The starting design is a 75-residue minibinder that lays its second and third helices against a helix and a neighbouring loop of its target, a universal stress protein from Lactobacillaceae.

Target sequence: MINTIVVATDGSEAAMRAVEYSTQLAKKFNAKIEIVSVIQYSTVAYHDGSQIFYASMTDSLTKLASDNLSKAASVVEPAGVPFDTHIFKGDARFVLVNEVIENYNPDLIVMGKTGTTVLTRMFIGSTARYVSERADTNVLLVK

Starting design: SREVRRAYNGLAARARRIISETEDPKLRELSQQFLGLVLRLKGKGSSEYIYPKQMALRALEALFAHDKAQRAANQ

Co-folded model of the target and the binder:
């Protein structure tokens, strides 16, 4: 049925609603939640000087991911649902449909329909669209 | 091309907004570094870096939104 739920969070309000929804599902199915945050950056190997810029961002991006996971954990923990938190680095689209599925073999991936930069609920964020179209696992998009 | 120049101009404008509005000196510095990279790439007309710079700007905007939310919560 449903034994493992992956929930992805980027700190957006939609992602937090996805965490809340995942918590309720996990309670009903006695499932475990794997909470995932992806530090998005490019490793383009062209000599544009951006490598120094990305190195300078590393501490800030790690702090952001940790804060997003702590916020999600604070929603899940009181429900008594088993869970773990995970940080990945890379392109969230590819991480969620490849590494996350390989590592956790989820029965369901839950994520916000929109991300942090999309202000309207009338369209789908690029990560959510990619994951819903390409993942080999059932995907639930939360508004 | 005109499309490439427009794309970099959009990225630059969004970075300038963060630079002007953020209260976080580290984020301001990161955004200033990003702006410099974008303007140099615009001058060269290098289209292959548009997508990576869009990704980096989204990261800066996420840092900006996060810092802003934390400061509001600490009021």
């Amino acid at each position: 049925m449903i034994n493992t739920i992956v929930v992805a969070t980027d700190g957006s309000e939609a992602a937090m609603r996805a965490v809340e929804y995942s918590t309720q599902l996990a309670k009903k199915f006695n499932a475990k939640i794997e909470i995932v945050s992806v530090i998005q950056y490019s490793t383009v190997a062209y000599h544009d000087g951006s490598q120094i810029f990305y190195a300078s961002m590393t501490d800030s991006l790690t702090k952001l991911a940790s804060d997003n996971l702590s916020k999600a954990a604070s929603v899940v923990e009181p429900a008594g649902v088993p869970f773990d938190t995970h940080i990945f680095k890379g392109d969230a689209r590819f991480v969620l449909v490849n590494e996350v599925i390989e590592n956790y073999n989820p029965d369901l991936i839950v994520m916000g329909k929109t991300g942090t930069t999309v202000l309207t609920r009338m369209f789908i964020g690029s990560t959510a669209r990619y994951v819903s179209e390409r993942a080999d696992t059932n995907v639930l998009l939360v508004k | 091309s005109r499309e490439v120049r427009r794309a970099y101009n959009g990225l630059a404008a969004r970075a300038r907004r963060i630079i002007s509005e953020t209260e976080d000196p580290k984020l301001r510095e990161l955004s200033q570094q990003f702006l410099g990279l974008v303007l140099r790439l615009k001058g060269k007309g290098s289209s292959e870096y548009i997508y990576p710079k869009q990704m980096a700007l989204r990261a800066l905007e996420a840092l900006f939104a996060h810092d802003k939310a934390q400061r509001a919560a600490n009021q």

Binder helix 2 covers target F53 and its neighbours, while helix 3 runs from the target loop around V44 to target L64 and D67. Residues belong to the binder unless marked as the target's. All structures and effects on binding come from computational prediction, and none is measured.

## Design 1

Problem: P52, in helix 3, rests on target V44, and its backbone hydrogen-bonds to target Y54. What does P52N do?

Solution: It is predicted to be strongly deleterious, leaving no reliable binding pose. Proline's rigid, nonpolar ring may shape this end of the helix in a way asparagine cannot.

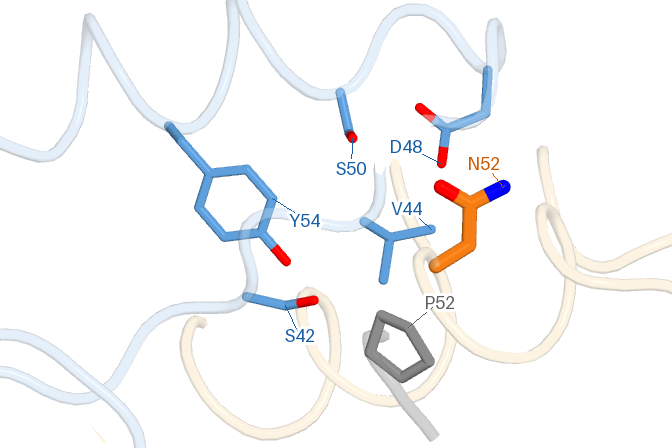
P52N is overlaid on the parent's pose, with the old side chain gray, the new one orange, and target residues including V44 and Y54 blue. These views use one predicted model apiece and draw its polar contacts as dashes; the text goes by what most predictions agree on, which may be fewer bonds.

## Design 2

Problem: L41, in helix 2, only grazes target D48. How does L41E fare?

Solution: Predicted affinity is higher, and this design becomes the parent. E41 lies near the like charge of target D48, so its own contacts do not explain the gain. Elsewhere, L30 trades target M57 for F53, A59 gains target L61, and L60 loses target F53.

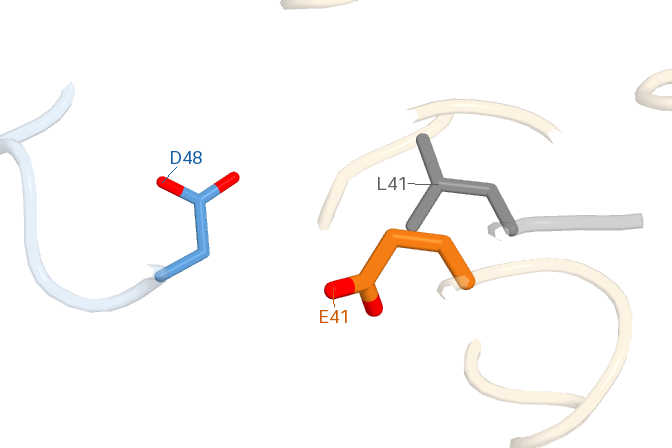
L41E is shown beside target D48.

## Design 3

Problem: L37, in helix 2, lies against target S50 and F53, and M55, in helix 3, against target Y41. What follows from L37A with M55R?

Solution: Predicted affinity is much lower, and the binder's placement becomes uncertain. Alanine may cover target F53 too poorly, though the arginine could also be responsible.

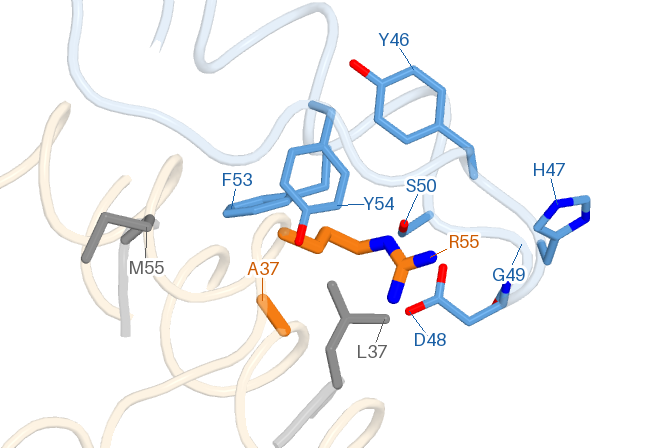
L37A and M55R are overlaid on the parent's pose, with target S50, F53 and Y54.

## Design 4

Problem: L37 touches target S50 and F53. In helix 3, L63 sits among target S60, L61 and L64, while H66 touches target L64 and hydrogen-bonds to target D67. What do L37S, L63N and H66M do together?

Solution: They are predicted to be strongly deleterious, and no clear pose emerges. Making two interface leucines polar plausibly costs hydrophobic packing.

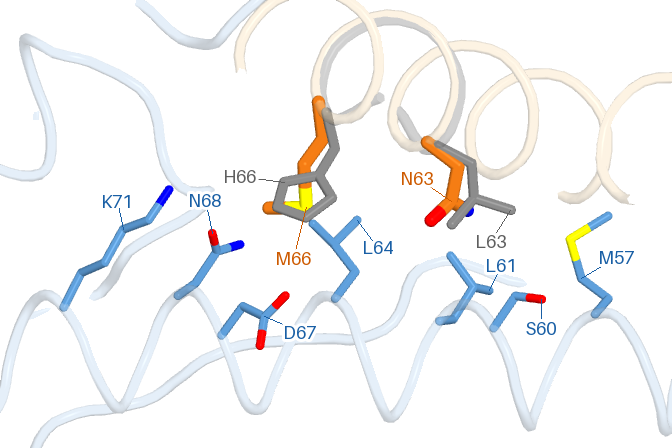
L63N and H66M appear on the parent's pose near target L61, L64 and D67.

## Design 5

Problem: L37 still meets target S50 and F53, and H66 meets target L64 and D67. What about L37W with H66W?

Solution: The pair is predicted to be beneficial and is carried forward. W37 spreads over target D48, G49, S50 and F53, hydrogen-bonding to the target D48 backbone as R40 loses its own bond there. W66 keeps the hydrogen bond to target D67 and covers target K63, L64 and D67. The broad rings probably bury more surface, but their contributions cannot be separated.

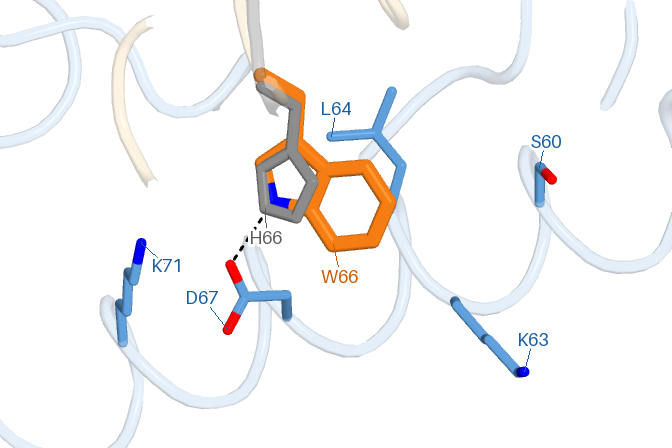
H66W is shown with target K63, L64 and D67.

## Design 6

Problem: E29, in helix 2, has no lasting target contact. M55 touches target Q40, Y41, S42 and D91. A56 touches target F53 and Y54, its backbone hydrogen-bonding to the latter. What do E29S, M55D and A56N do?

Solution: Predicted affinity is higher, making this the new parent. S29 still has no steady partner and D55 only brushes target Q40 and S42, but N56 hydrogen-bonds to target Y46 and the target S42 backbone. The pose shifts: K26 gains a hydrogen bond to target S60, L30 and Q33 meet target F53, and W37 leaves target D48. Asparagine may suit the loop's polar groups, although no mutation is tested alone.

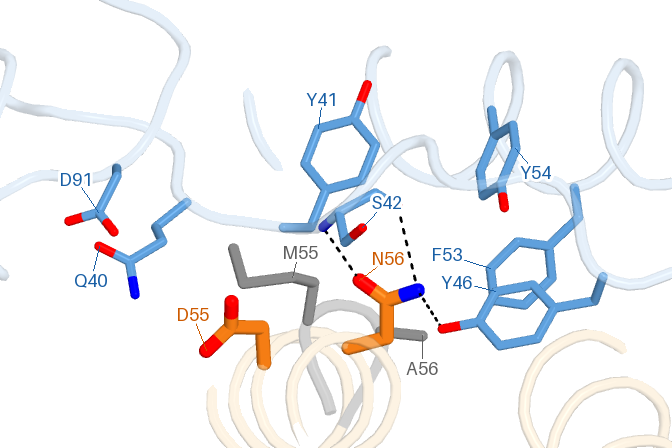
A56N and M55D are shown with target Q40, S42, Y46 and Y54.

## Design 7

Problem: R40, in helix 2, hydrogen-bonds to target H47. In helix 3, A59 touches target L61, and W66 covers target K63, L64 and D67. How do R40Y, A59W and W66Y fare?

Solution: The combination is predicted to be strongly deleterious, with no dependable pose. Crowding at position 59 or loss of the other two residues' contacts could explain it.

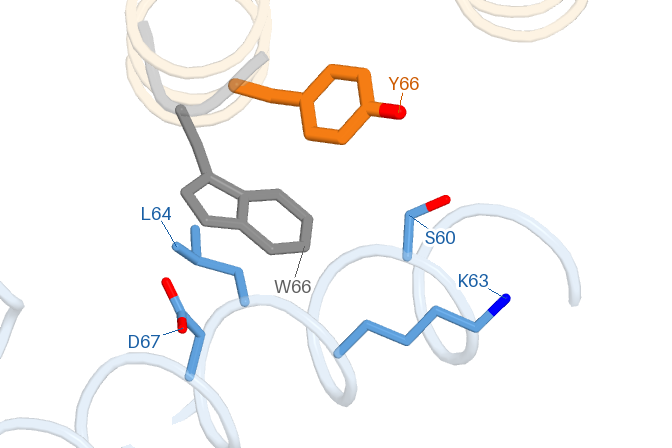
W66Y is placed on the parent's pose beside target K63, L64 and D67.

## Design 8

Problem: L30, in helix 2, touches target F53 and S56, while L63 and W66 share target L64. What results from L30N, L63F and W66Y?

Solution: Predicted affinity is far lower, and the binder cannot be placed reliably. Packing may suffer on both helices at once.

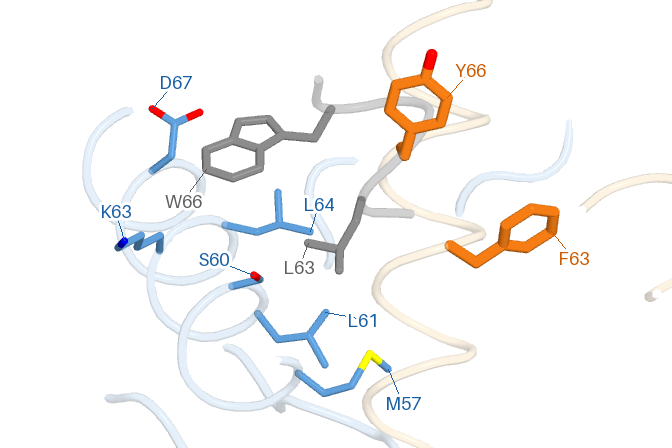
L63F and W66Y are overlaid on the parent's pose near target S60, L61 and L64.

## Design 9

Problem: D55 skims target Q40 and S42, and W66 lies across target K63, L64 and D67. What do D55I and W66N do?

Solution: They are predicted to be highly deleterious, leaving the pose unresolved. Asparagine probably cannot replace tryptophan's broad surface, though D55I may contribute.

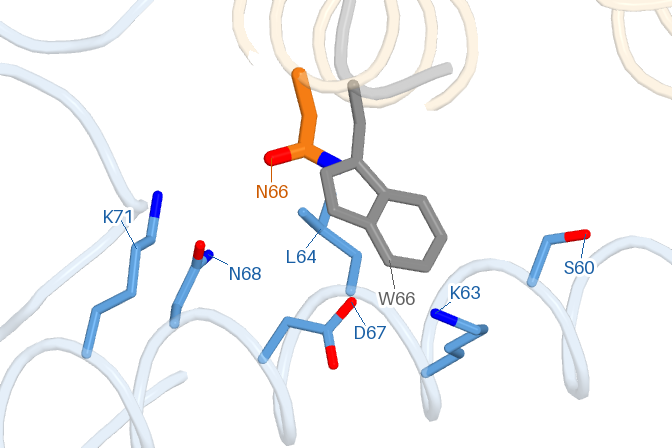
W66N is shown with target K63, L64 and D67.

## Design 10

Problem: P52 touches target V44, and L60, also in helix 3, touches target M57. What is the effect of P52Q with L60F?

Solution: Predicted affinity is much lower. Q52 meets target S42 instead, and F60 stays on target M57. Despite some new contacts elsewhere, F34 loses target F53, K26 its bond to target S60, and N56 its packing against target S42. Removing proline may again unsettle the fit, but L60F could share the blame.

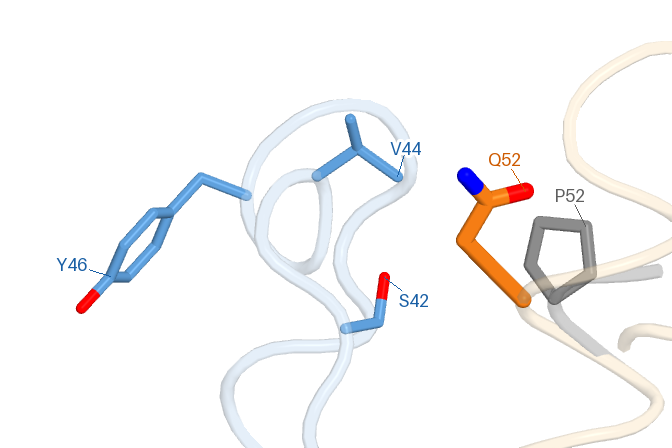
P52Q is shown with target S42, V44 and Y46.

## Design 11

Problem: R40 leans on and hydrogen-bonds to target H47, and A59 touches target L61. How do R40K and A59I fare?

Solution: The pair is predicted to be strongly deleterious and yields no trustworthy pose. Branched isoleucine may crowd target L61, or lysine may fail to reproduce arginine's contact.

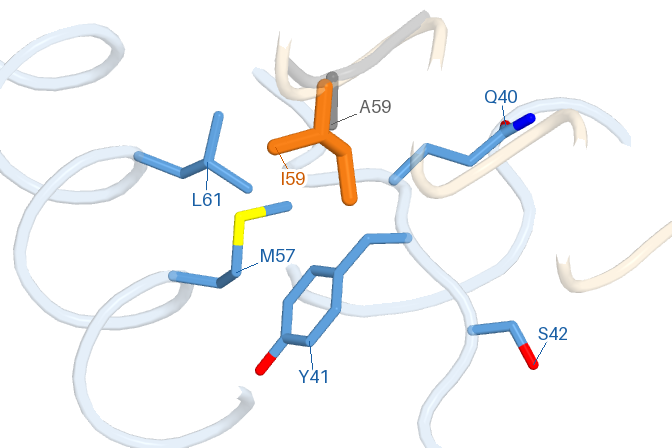
A59I appears on the parent's pose near target Y41, M57 and L61.

## Design 12

Problem: L30 rests against target F53 and S56. What does L30K do alone?

Solution: Predicted affinity is far lower, with no settled pose. A charged side chain probably suits this largely nonpolar contact poorly.

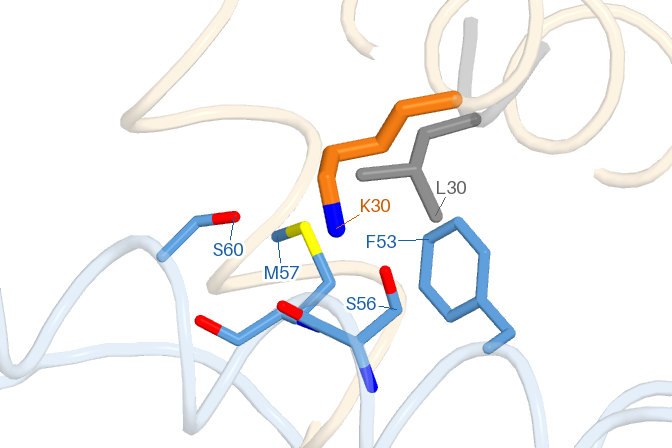
L30K is overlaid on the parent's pose beside target F53, S56 and M57.

## Design 13

Problem: The methyl group of A59 meets target L61. What happens with A59G?

Solution: This mutation is predicted to be strongly deleterious, and the placement becomes unreliable. Glycine removes the methyl and tends to destabilize helices, and either effect could matter.

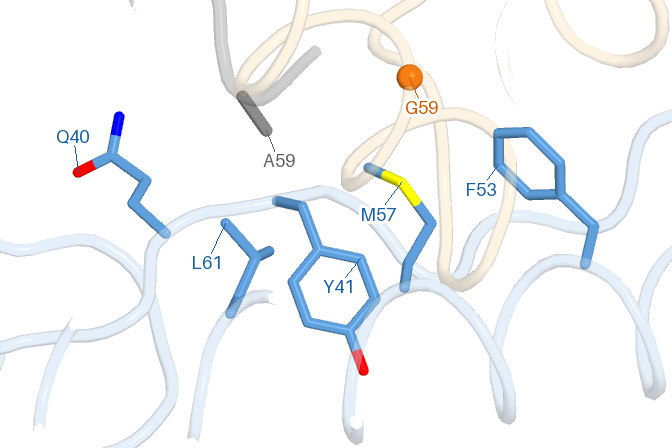
A59G is drawn on the parent's pose with target M57 and L61.

## Design 14

Problem: In helix 2, K26 touches target S56, forms a salt bridge with target D59 and hydrogen-bonds to target S60, while F34 touches target F53. N56 bonds to target S42 and Y46. What do K26R, F34H and N56Q do?

Solution: Predicted affinity is much lower. R26 bonds only to the target S56 backbone, H34 stays on target F53, and Q56 leaves the loop to join it. P52 also loses target V44. The original polar contacts may depend on exact side-chain length, though F34H could matter too.

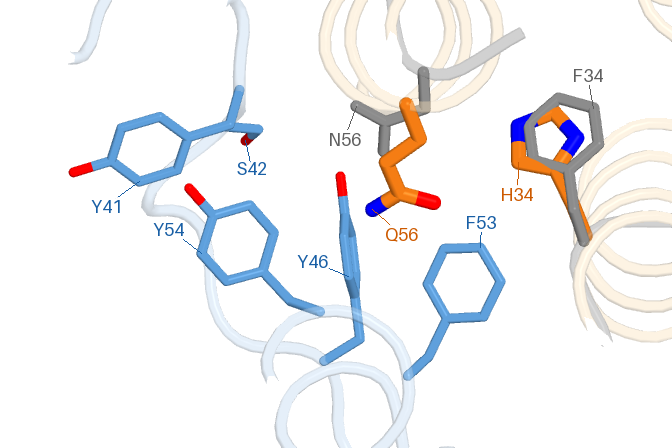
N56Q and F34H are shown with target S42, Y46 and F53.

## Design 15

Problem: L30 contacts target F53 and S56. How does L30F fare?

Solution: It is predicted to be highly deleterious, without a reliable pose. Hydrophobicity alone seems insufficient here, suggesting that leucine's shape matters.

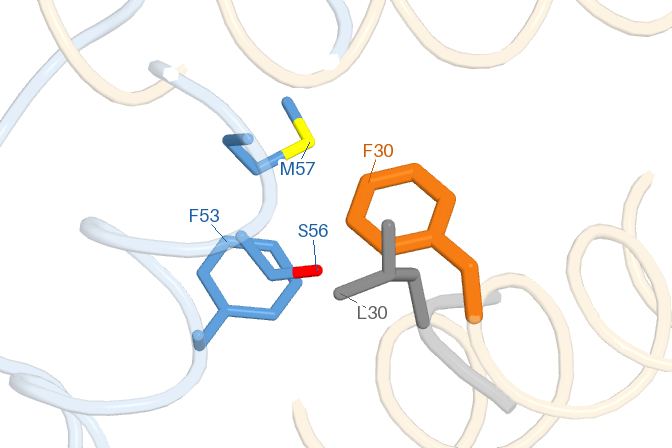
L30F is placed on the parent's pose near target F53, S56 and M57.

## Design 16

Problem: Q33, in helix 2, lies against target F53. What does Q33I do?

Solution: It is predicted to be neutral, and the parent is retained. I33 also touches target F53, so this contact apparently does not need glutamine's amide.

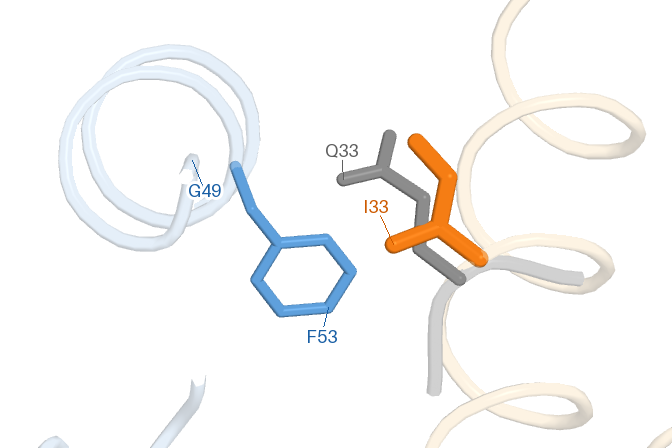
Q33I is shown with target G49 and F53.

## Design 17

Problem: L30 touches target F53 and S56, W37 spans target Y46, H47, G49, S50 and F53, and E41 grazes target H47. What follows from L30W, W37Y and E41Q?

Solution: Predicted affinity is lower. W30 adds target M57 and S60, but Y37 touches only target D48, and Q41 has no steady partner. Hydrogen bonds from K26 to target S60 and from N56 to target S42 disappear. These losses may outweigh the wider packing at position 30.

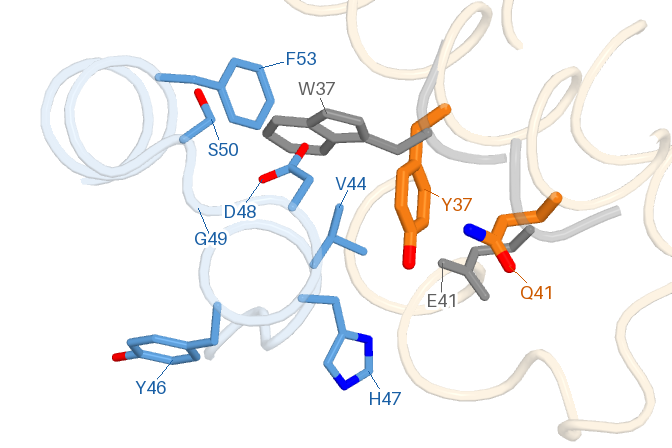
W37Y and E41Q are shown with target Y46, H47, D48 and F53.

## Design 18

Problem: Q33 meets target F53, A59 meets target L61, and W66 covers target K63, L64 and D67. What do Q33M, A59M and W66E do?

Solution: Together they are predicted to be strongly deleterious, with no convincing pose. Glutamate may be repelled by target D67, and methionine may be too large for position 59.

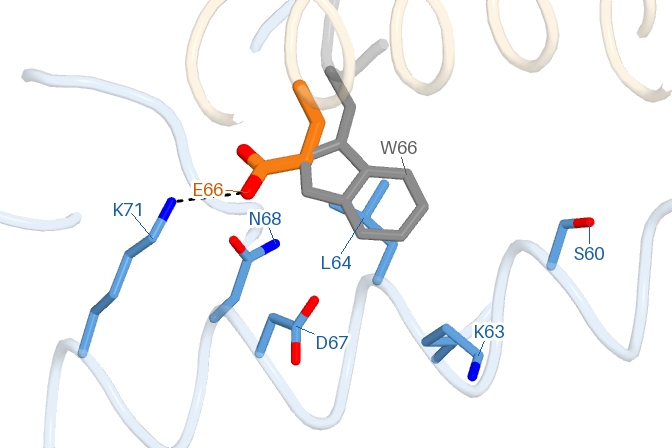
W66E is shown with target K63, L64 and D67.

## Design 19

Problem: R40 bonds to target H47, and L63 nestles among target S60, L61 and L64. How do R40N and L63Y fare?

Solution: Predicted affinity is far lower, and the pose is uncertain. Asparagine may fall short of target H47, or tyrosine may fit leucine's space poorly.

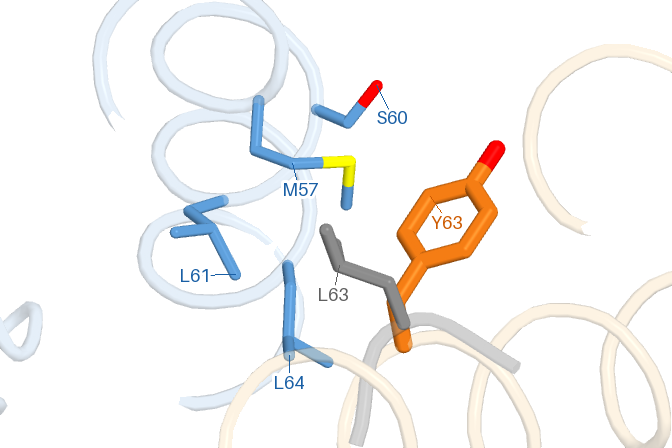
L63Y is overlaid on the parent's pose beside target S60, L61 and L64.

## What the target wants

The best is design 6, which carries E29S, L37W, L41E, M55D, A56N and H66W. It has a confidently modelled interface and much higher predicted affinity than the start.

Final design: SREVRRAYNGLAARARRIISETEDPKLRSLSQQFLGWVLREKGKGSSEYIYPKQDNLRALEALFAWDKAQRAANQ

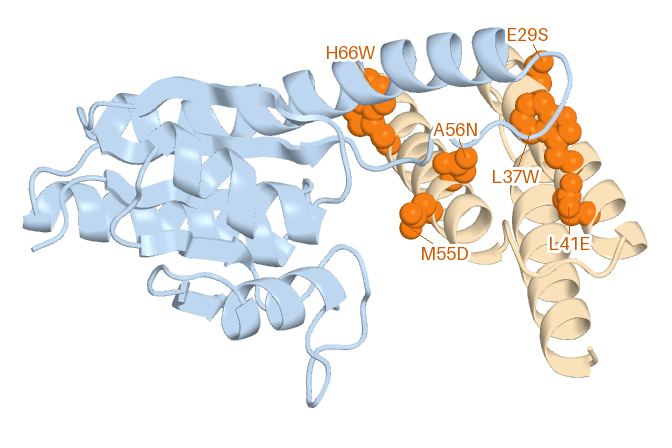
The final complex shows the target in pale blue and the binder in pale orange, with side chains that differ from the start as orange spheres.

The predictions favor closely fitted nonpolar side chains along the target helix: L30 and F34 against target F53, and A59, L60 and L63 along target M57, L61 and L64. They also favor a tryptophan at each end, with W37 spanning the target's loop and helix and W66 covering target K63, L64 and D67. Polar contacts border this packing, joining K26 to target D59 and S60, R40 to target H47, and N56 to target S42 and Y46. Glutamate is preferred to leucine at 41 for unclear reasons, and position 33 accepts glutamine or isoleucine.

In single mutations, the predictions argue against lysine or phenylalanine at 30, asparagine in place of P52, and glycine at 59. Less certainly, because these mutations come in combinations, they disfavor enlarging A59, shrinking either tryptophan, making L63 polar or aromatic, and replacing K26, R40 or N56 even with a close chemical relative.